# Design review: a minibinder for a PadR-like transcriptional regulator

The target is a transcriptional regulator of the PadR-like family, from the Bacteroidota/Chlorobiota group.

Target sequence: MKNKGLGEFEELVLLAVCILKGEAYGINVKKEVEKHSGRSVLLGAVHITLYRLQDKGLLTSEMGGNTEKRGDRRKRLFEITTEGMKQLEAAQDVRQKMWSLIPQLNSGQ

Starting binder sequence: GYEAMEAAVVKVFFDPDDEALFTDDEIDEIMEFFQAQLKNIAFLEEMIRQGREYKAQETNPERIESYKGLEEYLLRKLAEAKQ

Predicted starting complex, target first:
């Protein structure tokens, strides 16, 4: 299958974009992923993952602001699409199903 | 200049400590420069060369996988640029 669902890092990046709503540019996405995963990630890896997700239709982006101001620069901001949210939900549903099948957890914990 | 921006892209892409080198605004400018160079074969070849050097010195397995992913991406862009 051409798209086999989200890779783990892709999923983290999509989640970070959702958490950051309106502030999801590359450096912030990197910081958000590192904050929650405890991983050290390269800013380049974050950026190419964002581009790849956009190419797949899971994200859109636009340049913020159309007028350069002193001290302010346009930033490329990413937003999740309906398809991106659908794929996040699908990945979560798989995990929730499999967690529910773990015998010790089914004993009422 | 071009050479300064090229060096900056390398650091943003591959240097684990890049946050200490650039402001958020500079990083955005550097990455827009990168996007503008996706048809520049010499630029892409230099990015690949530099990425391989960083990877060769890295010992953290997660970072090594990141360098591999970056290399694969750049090789695809290089192939596209050569068409």
């Amino acid at each position: 299958m051409k798209n086999k669902g989200l890779g783990e890092f892709e999923e983290l990046v999509l989640l970070a974009v959702c958490i950051l709503k309106g502030e999801a540019y590359g450096i912030n996405v990197k910081k958000e992923v590192e904050k929650h995963s405890g991983r050290s990630v390269l800013l380049g890896a974050v950026h190419i993952t964002l581009y790849r997700l956009q190419d797949k239709g899971l994200l859109t982006s636009e340049m913020g602001g159309n007028t350069e101001k002193r001290g302010d620069r346009r930033k490329r901001l990413f937003e999740i699409t309906t398809e991106g949210m659908k794929q996040l939900e699908a990945a979560q549903d798989v995990r929730q199903k499999m967690w529910s099948l773990i015998p010790q957890l089914n004993s009422g914990q | 200049g071009y050479e300064a921006m090229e060096a900056a892209v390398v650091k943003v892409f591959f240097d684990p400590d890049d946050e200490a080198l650039f402001t958020d605004d500079e990083i955005d400018e550097i990455m827009e420069f990168f996007q503008a160079q996706l048809k520049n074969i010499a630029f892409l070849e230099e990015m690949i060369r530099q990425g391989r050097e960083y990877k060769a010195q890295e010992t953290n397995p997660e970072r090594i996988e990141s360098y591999k992913g970056l290399e694969e991406y750049l090789l695809r862009k290089l192939a596209e640029a050569k068409q």

All structures here are modelled, and all binding effects are predicted from them rather than measured.

## 1. D25E and Y73F

Versus the starting design, the D25E/Y73F variant is probably about as good a binder. In binder helix 2, D25 forms a salt bridge with target K75, which E25 only grazes. In helix 4, either ring at position 73 rests against target I48. The start remains the running best.

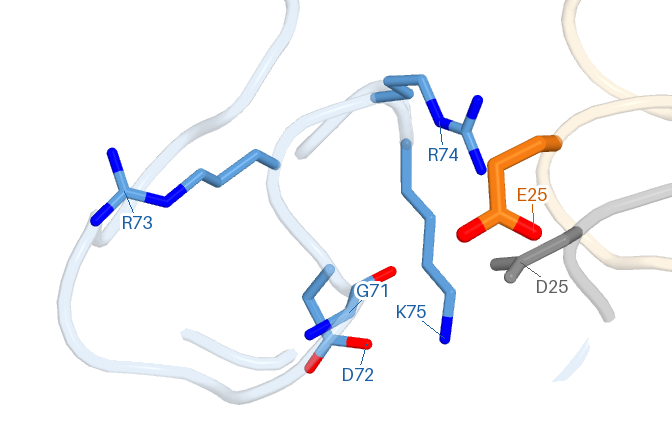
D25E near target R73, R74 and K75, with the old side chain gray, the new one orange and target residues blue. The close-ups each come from a single predicted structure, whose polar contacts are dashed; the text counts only contacts that most of the models share.

## 2. D28E

For the D28E variant, predicted affinity rises sharply relative to the running best. In helix 2, D28 touches only target K75, while E28 also meets target Y25 and hydrogen-bonds to the backbone of target R76. The extra methylene plausibly brings the carboxylate within reach of that backbone. Binder D24 and Q35 also gain hydrogen bonds, to target Y25 and Y51 respectively. D28E is carried forward.

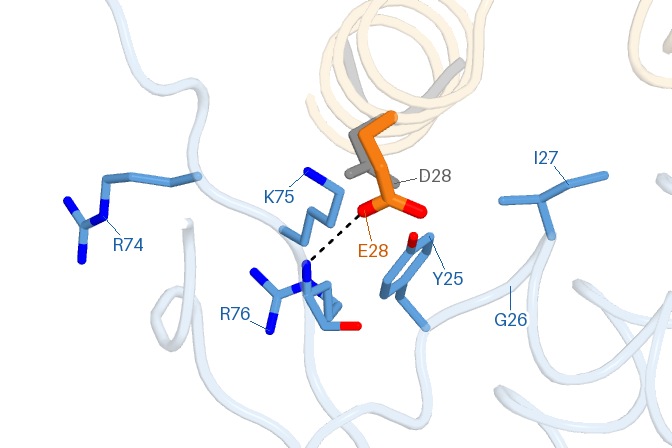
D28E beside target Y25, K75 and R76.

## 3. L70P

Following L70P, the complex is predicted to be less stable. This helix 4 position keeps target I48 and trades target G44 for A45, while binder P16 loses target L42 and binder Q35 loses its hydrogen bond. Proline lacks a backbone amide hydrogen and probably strains the helix. L70 stays.

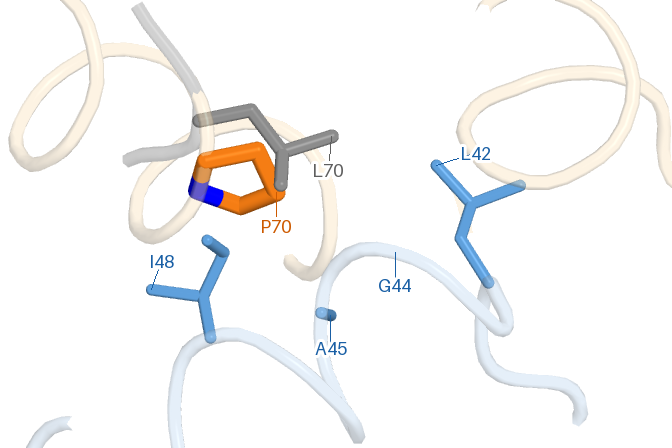
L70P facing target G44, A45 and I48.

## 4. E28L

When E28L is introduced, the modelled complex is weaker. Leucine lies against target M63 and R74 instead of Y25 and K75, and its side chain cannot hydrogen-bond to the target R76 backbone. Binder D25 also loses its salt bridge. Together with D28E, this suggests that the position needs both reach and a polar tip, and E28 is retained.

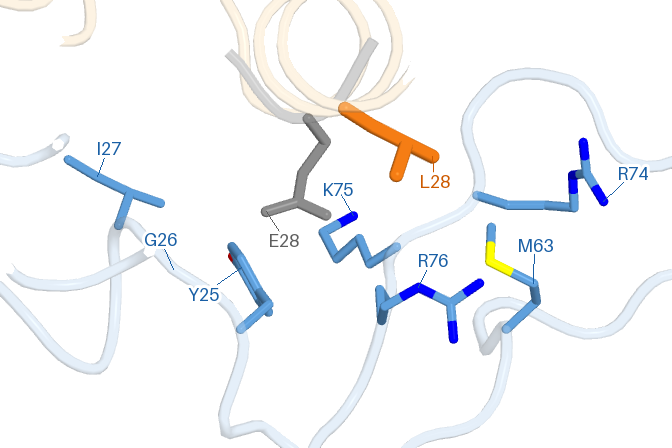
E28L among target Y25, M63, R74, K75 and R76.

## 5. D25E

D25E alone likely leaves complex formation about the same. With binder E28 present, E25 keeps the salt bridge to target K75 and touches target R73, but it also approaches the negatively charged target D72. Gain and repulsion may cancel, and the change is not kept.

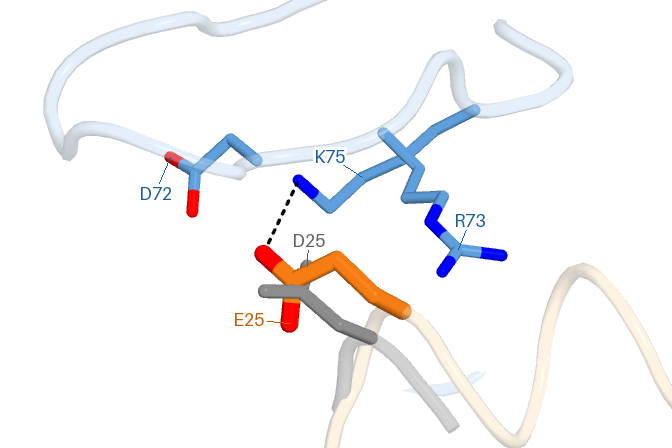
D25E next to target D72, R73 and K75.

## 6. F14I and Q35F

Binding-wise, the F14I/Q35F variant is predicted to be severely impaired. Position 14, in helix 1, only brushes target L42 with either residue. In helix 2, F35 spreads over target H47, I48 and Y51 but gives up the glutamine's hydrogen bond to Y51, and binder E32 loses target M63. The new ring may crowd the interface, or I14 may support the binder's fold less well. Both changes are dropped.

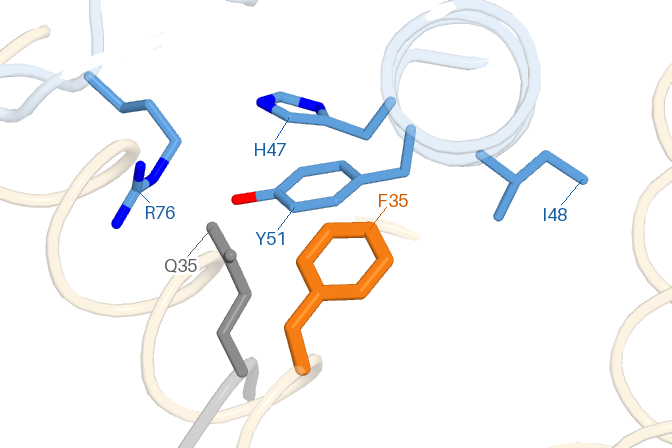
Q35F with target H47, I48 and Y51.

## 7. Q35L and L70M

Versus the running best, the Q35L/L70M variant is predicted to be the stronger binder. L35 gives up the hydrogen bond to target Y51 but stays against its ring and reaches target R76. M70 adds target A45 to the leucine's contacts with G44 and I48. The binder's own R76 and K77 gain salt bridges to target D55. Better nonpolar fit is a plausible cause, though neither change can be credited alone. Both are carried forward.

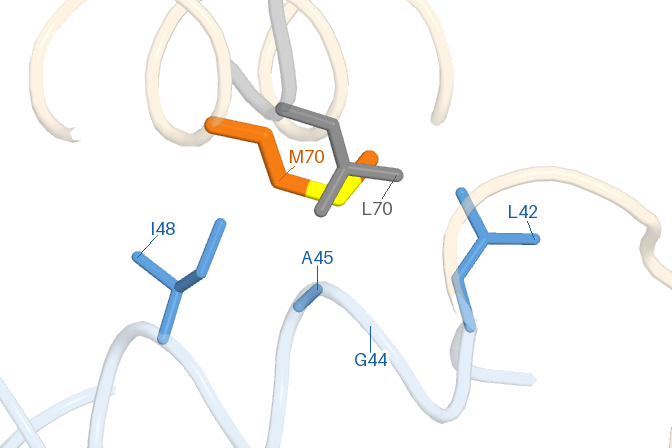
L70M over target G44, A45 and I48.

## 8. E19Y and G69S

For the E19Y/G69S variant, computed affinity stays roughly level. Binder loop residue 19 exchanges a salt bridge with target K30 for contact with target I27, K30 and L43, while position 69 in helix 4 remains marginal. Hydrogen bonds to target Y25 and S40 appear and the bridges to target D55 vanish, possibly an even trade. Neither change is kept.

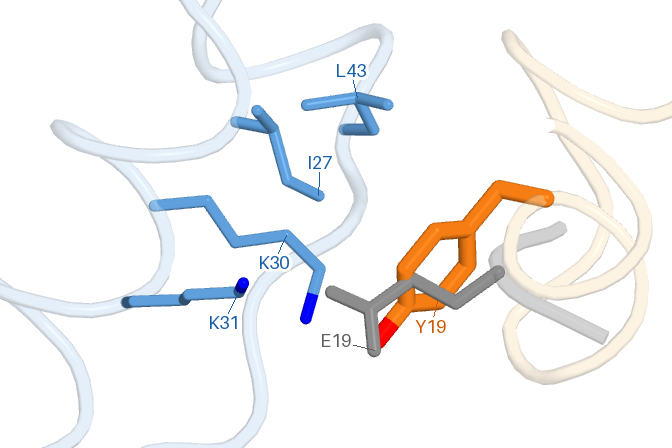
E19Y near target I27, K30 and L43.

## 9. D24E

Following D24E, the complex is expected to be about equally stable. This helix 2 residue stays against target I27 and adds a hydrogen bond to target Y25 and a salt bridge to target K31. The contacts do not explain why no benefit follows. D24 stays.

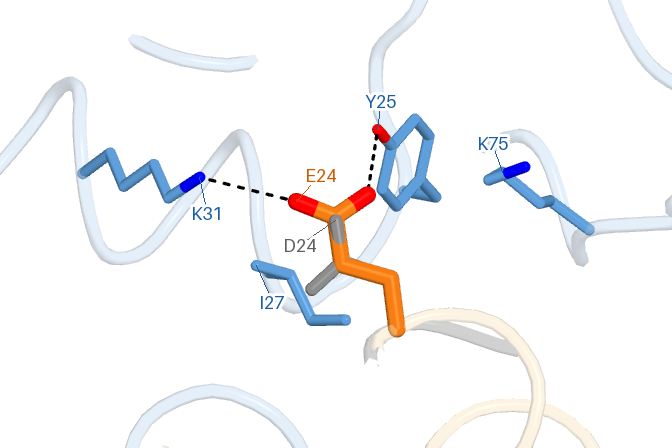
D24E beside target Y25, I27 and K31.

## 10. F13K and E32K

When F13K and E32K are introduced, the predicted complex is much weaker. In helix 1, K13 still meets target G44 and I48, but it puts a charge where a ring covered nonpolar surface. In helix 2, K32 keeps target M63 but loses the salt bridge to target R76, whose charge it now shares. Either change could account for the loss, and both are dropped.

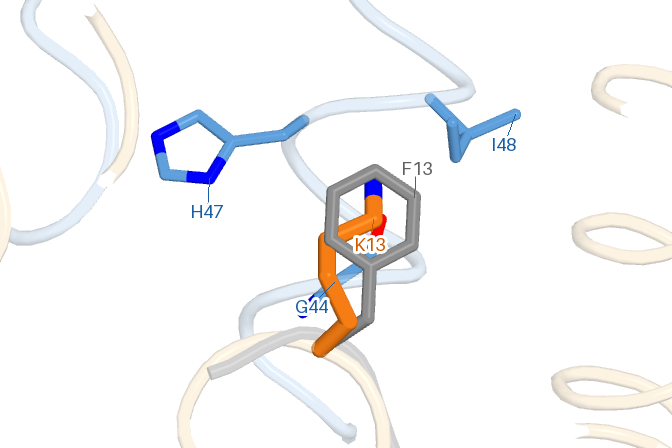
F13K facing target G44, H47 and I48.

## 11. P16A and D18L

Together, P16A and D18L likely leave complex formation largely unaffected. The alanine retains little of the proline's contact with target L42, and position 18 only skims target L43 with either side chain. These binder loop positions seem to contribute little, and the running best stands.

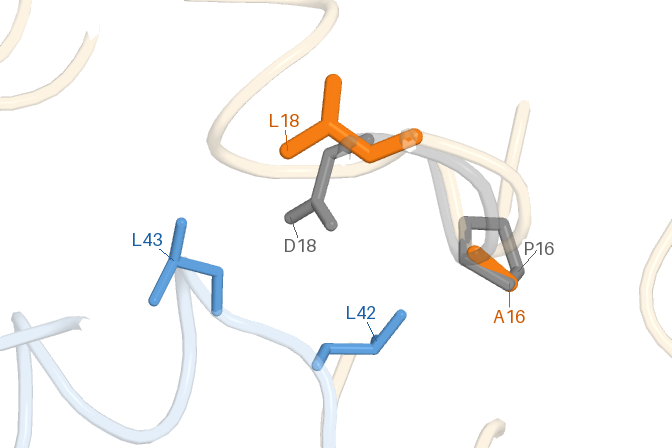
P16A and D18L alongside target L42 and L43.

## 12. Y73M

In predicted binding, the Y73M variant is greatly impaired. Y73 spans target I48 and Y51, whereas methionine reaches only I48, and a new salt bridge from binder D24 to target K31 does not compensate. Since phenylalanine is tolerated in variant 1, the aromatic ring probably matters more than the hydroxyl. Y73 is retained.

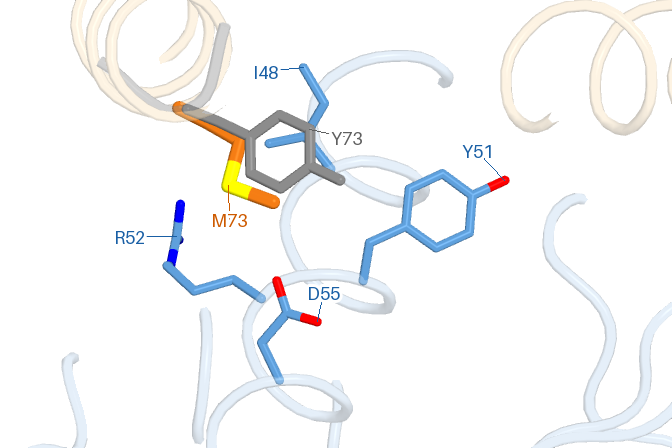
Y73M with target I48, Y51 and R52.

## 13. D24Y and E32Q

Against the running best, the D24Y/E32Q variant is predicted to be the weaker binder. Y24 keeps target I27 and both touches and hydrogen-bonds to target K31. Q32 still lies on target M63 but, being neutral, loses the salt bridge to target R76. That loss is shared with variant 10, making it the likelier cause, although it is not isolated. Neither change is kept.

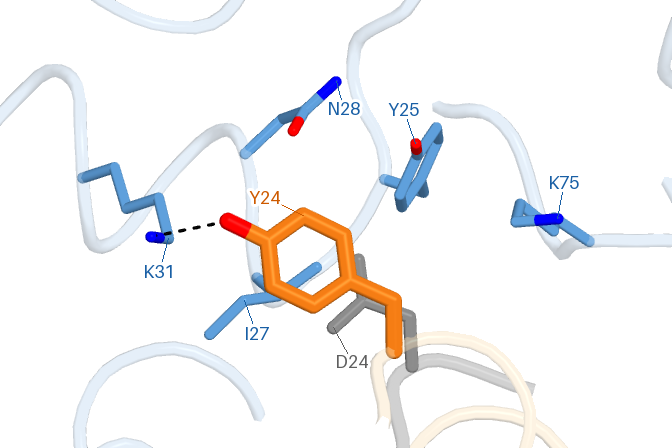
D24Y near target Y25, I27 and K31.

## 14. F13L and S66Q

For the F13L/S66Q variant, modelled affinity rises. L13 keeps target I48 but leaves target G44, whose backbone now hydrogen-bonds to binder V12 instead. In helix 4, S66 hardly reaches the target, while Q66 hydrogen-bonds to the backbone of target S40 and L42 and rests on target A45. Binder R63 also gains a hydrogen bond to target S40. The glutamine's reach, the leucine's fit or both may be responsible. Both changes are carried forward.

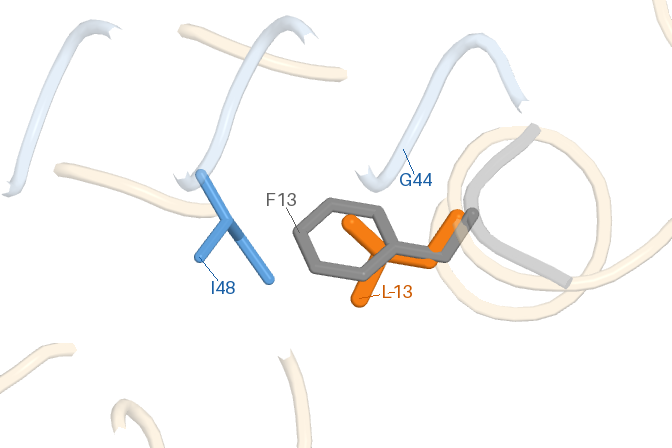
F13L next to target G44 and I48.

## 15. E6A and D18P

Following E6A and D18P, the computed complex is about as stable as before. Position 6 in helix 1 has no lasting target contact either way, and P18 touches target L43 as D18 does. Binder V12 and P16 lose their contacts with target L43 and L42 at no evident cost. The running best is unchanged.

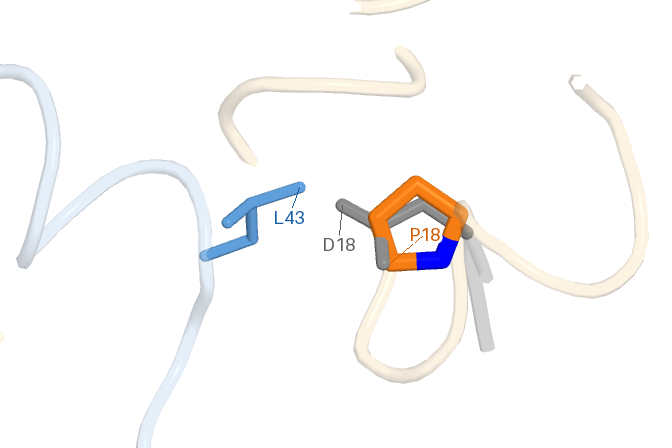
D18P beside target L43.

## 16. D25E and E32D

When D25E and E32D are introduced, predicted binding is essentially no different. Position 25 keeps its salt bridge to target K75, and position 32 keeps both target M63 and the bridge to target R76. Charge appears to matter more than length at these sites. Neither change is adopted.

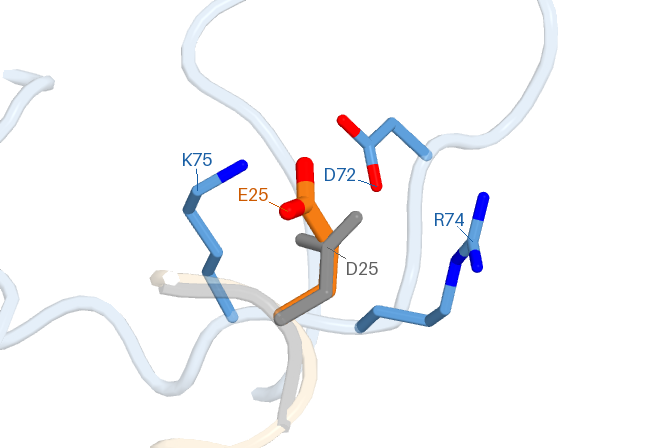
D25E near target D72, R74 and K75.

## 17. E19D

E19D likely has little effect on complex formation. The shorter acid loses the salt bridge to target K30 and finds no other steady partner. The bridge therefore seems dispensable, as solvent-exposed ion pairs often are. E19 stays.

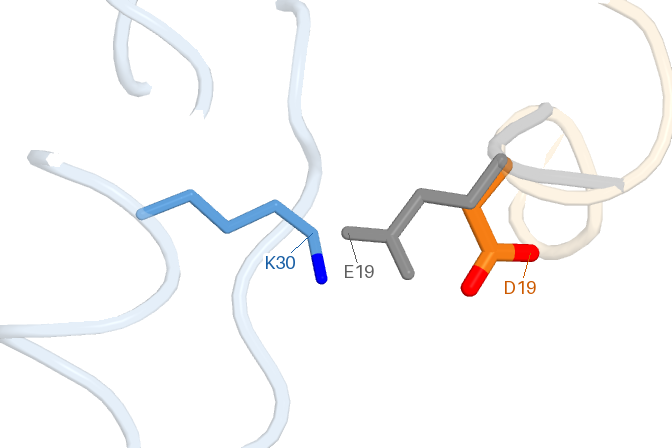
E19D with target K30.

## 18. Q66R and Y67F

Binding-wise, the Q66R/Y67F variant is predicted to be about unchanged. R66 keeps target A45 and adds target F9, but loses the glutamine's hydrogen bonds and nears the positively charged target R39. F67 covers target L42 as the tyrosine does. Either the new contact offsets the lost bonds or those bonds are worth little. Neither change is kept.

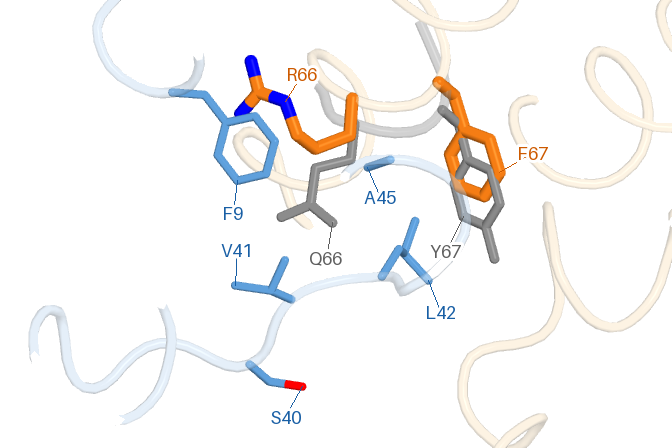
Q66R and Y67F among target F9, S40, L42 and A45.

## 19. D24F and E62Y

Versus the running best, the D24F/E62Y variant is probably about as good a binder. F24 extends from target I27 onto Y25 and K75, while binder D25 loses its bridge to target K75 and binder E28 loses target Y25. In helix 4, Y62 stays against target R39 but lacks the glutamate's hydrogen bond to the target S40 backbone. The new contacts seem merely to replace old ones, and the running best stands.

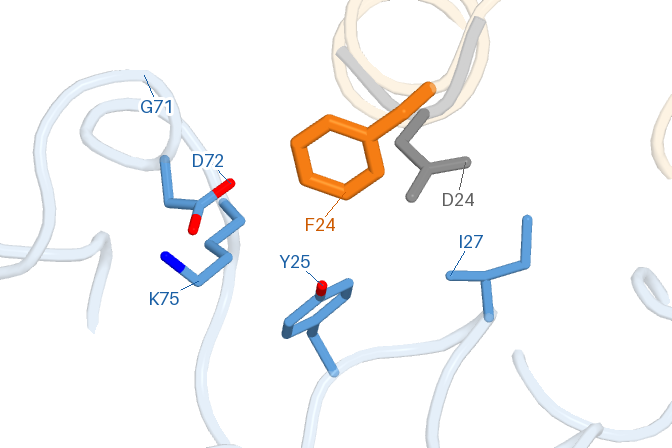
D24F facing target Y25, I27 and K75.

## The best design and what the target favors

The overall best is variant 14, which carries F13L, D28E, Q35L, S66Q and L70M. It is predicted to bind far better than the start, and its interface is modelled with confidence.

Final binder sequence: GYEAMEAAVVKVLFDPDDEALFTDDEIEEIMEFFLAQLKNIAFLEEMIRQGREYKAQETNPERIEQYKGMEEYLLRKLAEAKQ

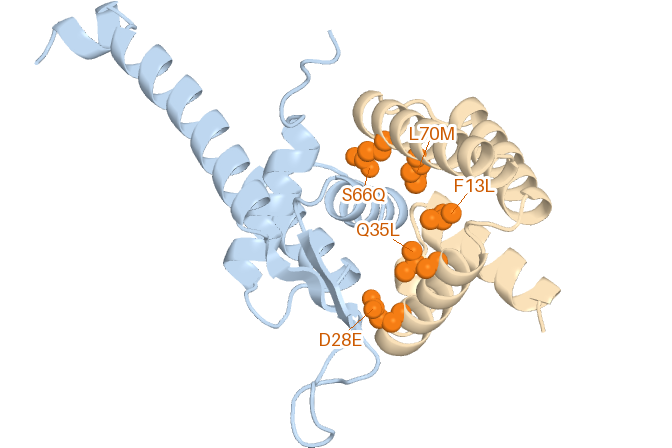
The final complex, with the target pale blue, the binder pale orange and side chains that differ from the start as orange spheres.

The predictions favor a nonpolar binder face over target G44, A45, I48 and Y51. An aromatic ring at binder position 73 has the clearest support. Leucines at 13 and 35 and methionine at 70 also suit this surface, though each arrives paired with another change.

Along target Y25, M63, K75 and R76, the predictions favor acids on binder helix 2. Position 28 does best with glutamate, long enough to reach the target backbone, while 32 accepts either acid. Glutamine at binder position 66 fits the target's S40–L42 loop, but its hydrogen bonds appear replaceable. Binder positions 18, 19, 24 and 25 are tolerant, and extra contacts there bring no clear predicted gain.

The predictions argue against proline at binder position 70, aspartate or leucine at 28 and methionine at 73. With less certainty, because the evidence comes from paired changes, they also disfavor lysine at 13, loss of the negative charge at 32, and F14I combined with Q35F.